The target was a bacterial stress-response A/B barrel domain-containing protein.

Target sequence: MIHHIVLFRLKPGITWDSPEVRAAEELQERMGEEIPDLRAWTCGRNITDRAAAHDYAVLGLLDDEAALARYLAHPFHRRTAEAWTALSDRVLADIPARPAPPTTRFPHHPEGDSRVRTR

Starting minibinder sequence: NKNGGPFYLTTLKAVKLKNLTAYLIRGDDGEVAIVIAKNGVEAFFADLKKDFSLSSVEYEDVTEEDKKDIKELVEELKEWLKKQ

Here is the predicted structure of the unmutated complex.
């Protein structure tokens, strides 16, 4: 499996108050719903004030390089990438991942909390 | 997807040459595309029409040697598809 990791830095003069940036952010938030090859999808704005920090991050989980290629070719990804290329610079890494961890539920306690923090 | 639900892509064929991997991909709408990754990062995209011509051709971070290798990979995928 592959962790697809992208960090974005908004170009000079572009801020989170811009309608174009907010529209592009909405596309990132929909990726997991729109692209079936994504086993998991996490995205969000940077919350720390560090010199090395970028402004926004996405993390996708994909089965293999062929799934990554389908993700890259997907019309929704292409629309999202076009929007973010206009607004930002990016760096990326694709790293090996283990299969997604199973949901940790005790067999004797069927009333599991939806906020299980076993991952 | 025209009938609701997610839009699915299927990999029909993959071919490697050096550090390039070319994928022939078909969508739910029957349209075909070629994606080529260089060291796992997209370097080439094109739509493949039914007459086997390319459209919407995009390159990213490629050398002239890469373009030559990409041309070979594209022709190999086209020839494979013609035999199906």
């Amino acid at each position: 499996m592959i962790h697809h990791i992208v960090l974005f830095r908004l170009k000079p003069g572009i801020t989170w108050d811009s309608p174009e940036v907010r529209a592009a952010e909405e596309l990132q938030e929909r990726m997991g719903e729109e692209i079936p090859d994504l086993r998991a999808w996490t995205c969000g704005r940077n919350i720390t004030d560090r010199a090395a920090a970028h402004d926004y991050a996405v993390l996708g989980l994909l089965d293999d390089e062929a799934a990554l290629a389908r993700y890259l070719a997907h019309p929704f990804h292409r629309r999202t990438a076009e929007a973010w290329t206009a607004l930002s610079d990016r760096v990326l890494a694709d790293i090996p991942a283990r299969p997604a961890p199973p949901t940790t539920r005790f067999p004797h306690h069927p009333e599991g909390d939806s906020r299980v923090r076993t991952r | 997807n025209k009938n609701g639900g997610p839009f699915y892509l299927t990999t029909l064929k993959a071919v490697k040459l050096k550090n390039l991997t070319a994928y022939l991909i078909r969508g739910d709408d029957g349209e075909v595309a070629i994606v080529i990754a260089k060291n796992g990062v997209e370097a080439f995209f094109a739509d493949l029409k039914k007459d086997f011509s390319l459209s919407s051709v995009e390159y990213e971070d490629v050398t002239e040697e890469d373009k030559k290798d990409i041309k070979e990979l594209v022709e190999e995928l086209k020839e494979w598809l013609k035999k199906q």

All structures and all shifts in binding described here were computed, and none was measured.

## Round 1: I25D

The I25D change put aspartate on the binder's second strand, where Ile25 had rested against the target's helical residues Ala69 and Arg70. Swapped into the starting design, it was predicted to impair binding severely. No reliable bound arrangement emerged, and the start remained the working design. Aspartate probably removed a nonpolar contact and was costly to strip of water, even near an arginine.

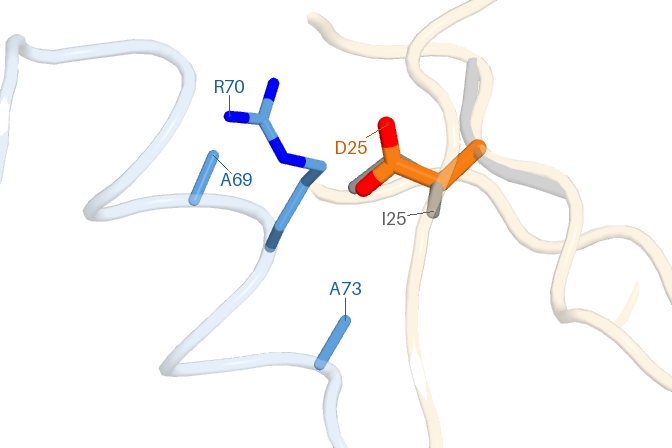
I25D is overlaid on the earlier pose, with the old side chain gray, the new one orange, and target Ala69, Arg70 and Ala73 blue. Only one of the repeated predictions is pictured each time, with dashes for its possible hydrogen bonds; a bond that most other predictions lack is treated as absent in the text.

## Round 2: A33S

A33S added a hydroxyl to Ala33, a third-strand residue with no persistent target contact. This binder was predicted to hold the target more tightly and became the working design. Ser33 grazed target Ala73, and the binder settled into a shifted position. That repositioning may have mattered more than the faint new contact.

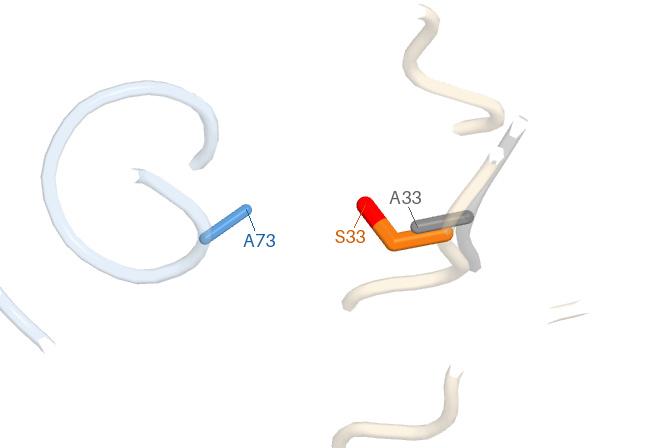
A33S is shown beside target Ala73.

## Round 3: L9P and F45I

L9P replaced Leu9, which lay on the first strand against target Arg70, Ala73 and His74, while F45I replaced Phe45, which met target Ala73 and Arg78 from the fourth. As a result, predicted affinity fell sharply, and both changes were dropped. The complex could not be modelled with confidence. Proline may have distorted the strand, and isoleucine may have lacked the ring's reach, but their effects were not separated.

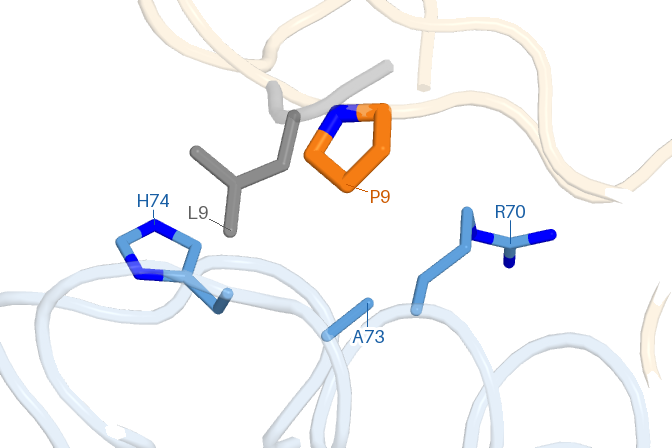
L9P is shown with target Arg70, Ala73 and His74.

## Round 4: L9F

L9F alone substituted an aromatic ring for the leucine lying against target Arg70, Ala73 and His74. The binder ended up with far worse predicted binding, so leucine stayed. No dependable placement on the target was found. Since phenylalanine is also hydrophobic, the likely difficulty was its size and flat shape.

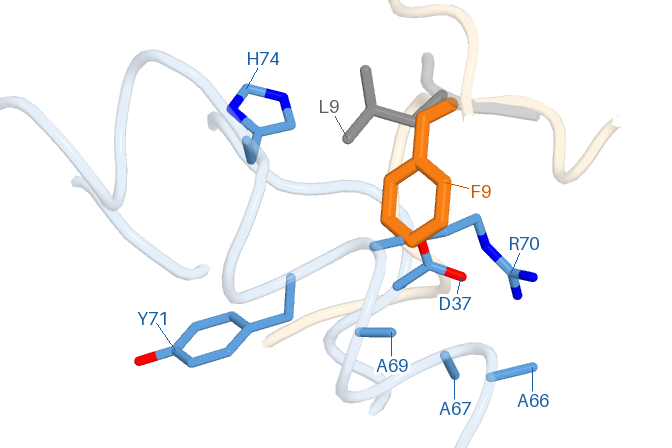
L9F is overlaid on the earlier pose, among target residues including Ala69, Arg70, Tyr71 and His74.

## Round 5: Y23R

Y23R introduced arginine on the second strand, where Tyr23 had covered target Ala66 and Ala69. In the prediction, the variant bound far less strongly than the working design, and it was set aside. Its bound position was uncertain. Alanines on a helix offer a low, nonpolar surface, which plausibly suited a ring better than a flexible, charged chain.

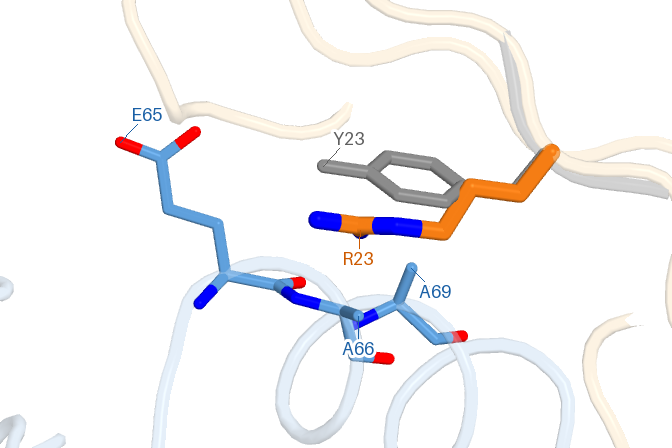
Y23R is superimposed on the earlier pose beside target Glu65, Ala66 and Ala69.

## Round 6: L9E and E42I

L9E placed an acid where Leu9 met target Arg70, Ala73 and His74, and E42I removed one from the fourth strand, where Glu42 leaned on target Leu72. Introduced into the working design, the pair greatly impaired computed binding and was discarded. No convincing complex formed. Burying a charge at position 9 was a plausible cause, although the loss of Glu42 could have contributed.

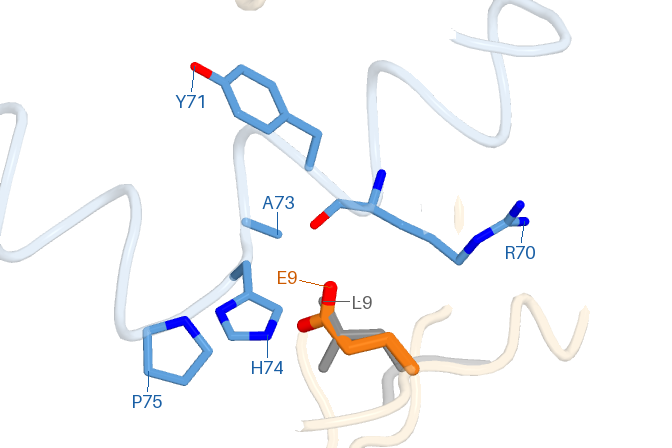
L9E is shown with target Arg70, Tyr71, Ala73, His74 and Pro75.

## Round 7: T11G

T11G removed the side chain of Thr11, a first-strand residue hydrogen-bonded to target Arg70. This binder was expected to hold the target much more loosely, and threonine was retained. The variant had no well-defined pose. Glycine probably gave up the hydrogen bond and also loosened the strand, since it favors sheets much less than threonine does.

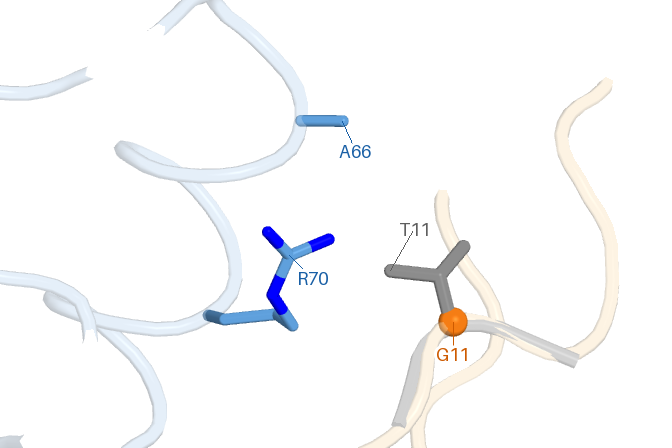
T11G is shown near target Ala66 and Arg70.

## Round 8: E60F

E60F placed phenylalanine on the sixth strand, where Glu60 had made no lasting contact with the target. As a result, predicted affinity increased, and the change joined A33S in the working design. The pose shifted, but Phe60 had no steady partner on the target either, so the contacts did not explain the gain.

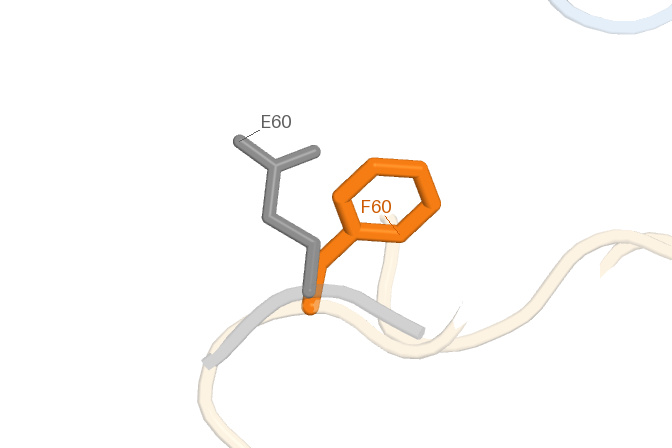
E60F is shown with no target residue near enough to draw.

## Round 9: G40R

G40R put a long, charged side chain on Gly40, a binder loop residue that brushed target Glu65 and Leu68. The binder ended up binding far worse in the model, and glycine stayed. No trustworthy pose remained, despite the possibility of pairing with Glu65. The loop may have lacked room or needed a backbone conformation that glycine adopts most easily.

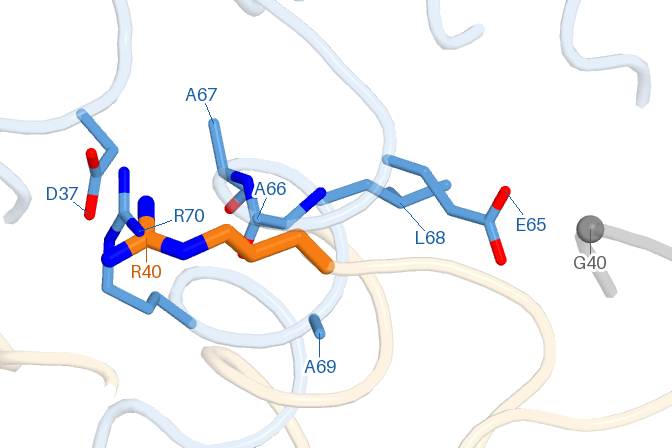
G40R is overlaid on the earlier pose, with target Asp37 and Glu65 through Arg70.

## Round 10: G40Y

G40Y replaced the same glycine, at the edge of target Glu65 and Leu68, with tyrosine. The variant was predicted to bind far less strongly than the working design and was not kept. Tyr40 did settle against Glu65, but the binder moved, and its Phe45 lost contact with target Ala73 and Arg78. Bulk in this loop apparently made a local contact at the expense of more valuable packing elsewhere.

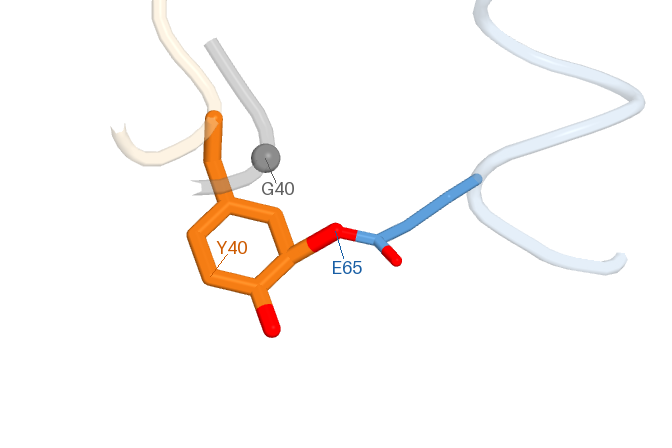
G40Y is shown beside target Glu65.

## Round 11: L9Y

L9Y put tyrosine in place of the leucine that contacted target Arg70, Ala73 and His74. Swapped into the working design, it severely weakened predicted binding and was rejected. The binder could not be placed reliably. As with phenylalanine, a rigid ring probably crowded a site that accommodated leucine's smaller, branched end.

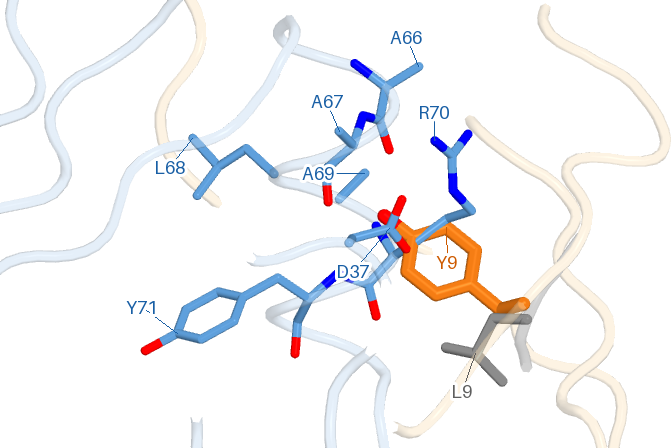
L9Y is superimposed on the earlier pose, with target Asp37 and Ala66 through Tyr71.

## Round 12: A37L

A37L lengthened Ala37, a third-strand residue that only just reached target Glu65. With this change the binder was computed to bind more tightly, and it was carried forward. Leu37 now packed against Glu65. Glutamate has nonpolar methylene groups below its charged tip, and leucine may have filled a gap beside them.

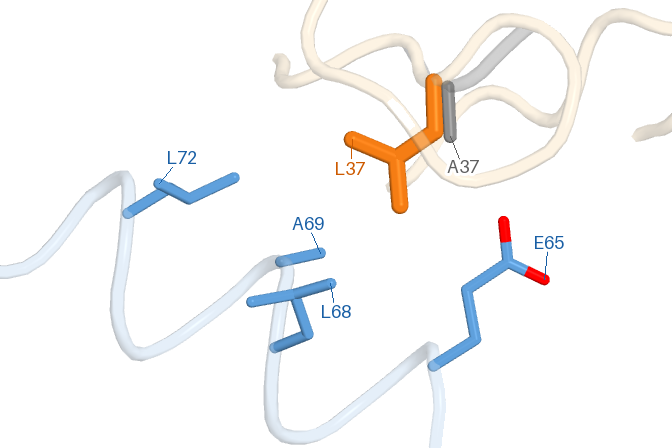
A37L is shown with target Glu65, Leu68, Ala69 and Leu72.

## Round 13: L9Y and V35Y

L9Y again replaced the leucine facing target Arg70, Ala73 and His74, while V35Y enlarged Val35, which sat on the third strand against target Ala69 and Ala73. Predicted affinity dropped steeply as a result, and neither change was kept. The bound geometry was unresolved, possibly through crowding. Because L9Y had been very damaging alone, this round said little about V35Y.

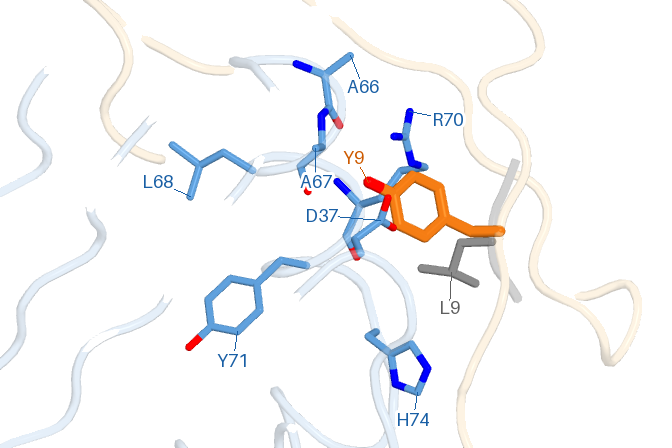
L9Y is overlaid on the earlier pose, among target residues including Arg70, Tyr71 and His74.

## Round 14: E42V

E42V put valine in place of Glu42, which in the working design lay against target Leu72 and formed a salt bridge with target Arg78. The binder ended up with worse predicted binding, so glutamate stayed. Val42 only skimmed Leu72. Arg78 also lost its bridge to binder Glu58 and paired with binder Asp47 instead, which apparently did not make up for glutamate's reach and charge.

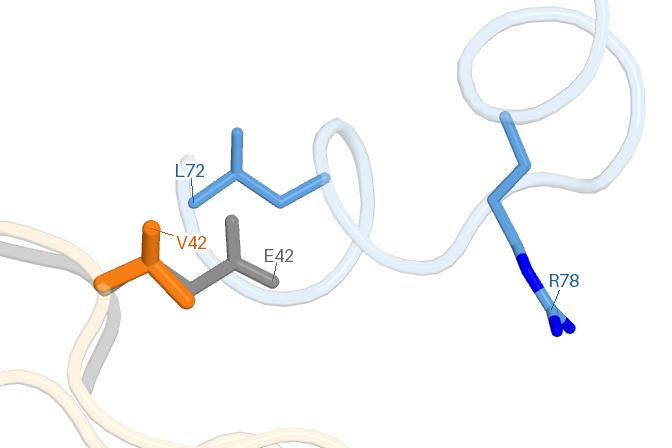
E42V is shown with target Leu72 and Arg78.

## Round 15: F7M and L20F

F7M altered the binder loop residue Phe7, which touched target His74 and Pro75 and made a backbone hydrogen bond to His74. L20F accompanied it at Leu20, a second-strand residue without a regular target contact. The variant was predicted to bind more strongly than the working design, and both changes were adopted.

Met7 kept the hydrogen bond and packing with His74 but left Pro75, while binder Pro6 gained contact with target Glu34. Phe20 found no steady partner on the target. Flexible methionine may have let the loop settle differently, but neither change could be credited alone.

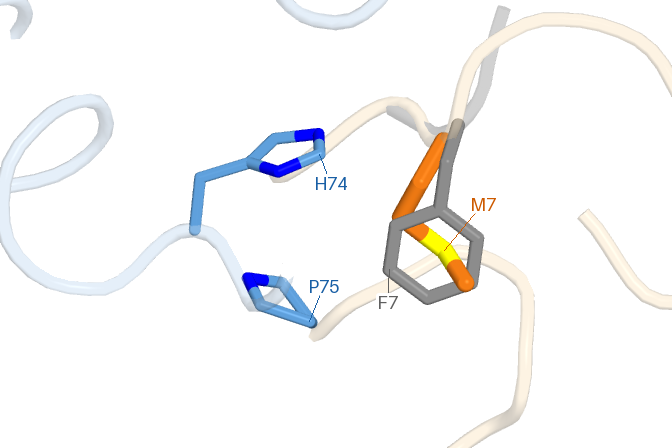
F7M is shown beside target His74 and Pro75.

## Round 16: T21N and F60D

T21N replaced Thr21, which lightly touched target Glu65 from the second strand, and F60D replaced Phe60, which had no consistent target contact. Together they left predicted binding about the same, and the working design stood. Asn21 packed against Glu65 and hydrogen-bonded to it, while Asp60 gained no stable contact. Both changes could have been neutral, or a gain from one could have offset a loss from the other.

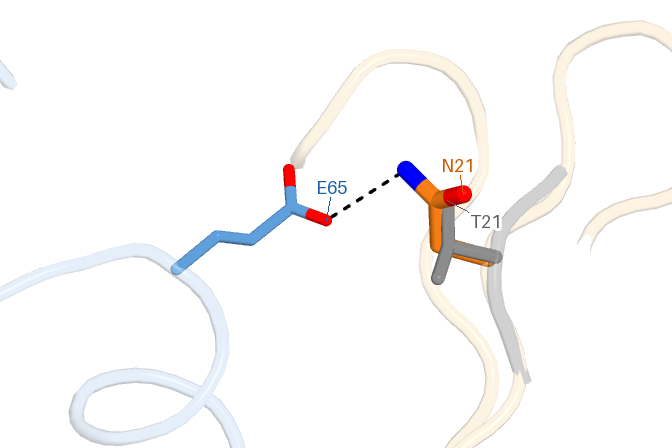
T21N is shown beside target Glu65.

## The resulting design

The best design carried F7M, L20F, A33S, A37L and E60F. It was predicted to bind far better than the start, with a confidently modelled interface.

Final sequence: NKNGGPMYLTTLKAVKLKNFTAYLIRGDDGEVSIVILKNGVEAFFADLKKDFSLSSVEYFDVTEEDKKDIKELVEELKEWLKKQ

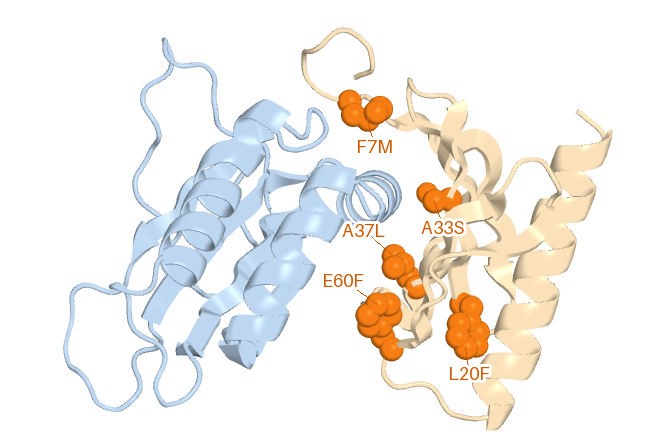
The whole final complex is shown with the target pale blue, the binder pale orange, and side chains that differ from the start as orange spheres.

## What the target asked of a binder

The predictions favored closely fitted, largely nonpolar side chains along the target surface from Glu65 to His74. Binder Leu9, Tyr23, Ile25, Val35 and Phe45 supplied this packing, and leucine at position 37 extended it. Around them, the favored design had Thr11 hydrogen-bonded to target Arg70, and the acids Glu42 and Glu58 paired with target Arg78. Its loop from Pro6 to Tyr8 met target Glu34, Pro36 and His74. Serine at 33 and phenylalanine at 60 were also preferred to the starting residues, despite little or no direct contact.

The predictions disfavored aromatic rings at binder position 9, arginine at 23, aspartate at 25, glycine at 11, valine at 42 and bulky replacements for Gly40. Proline and glutamate at 9 also fared poorly, though only in paired changes. Added bulk at the interface was favored where it left the existing contacts intact.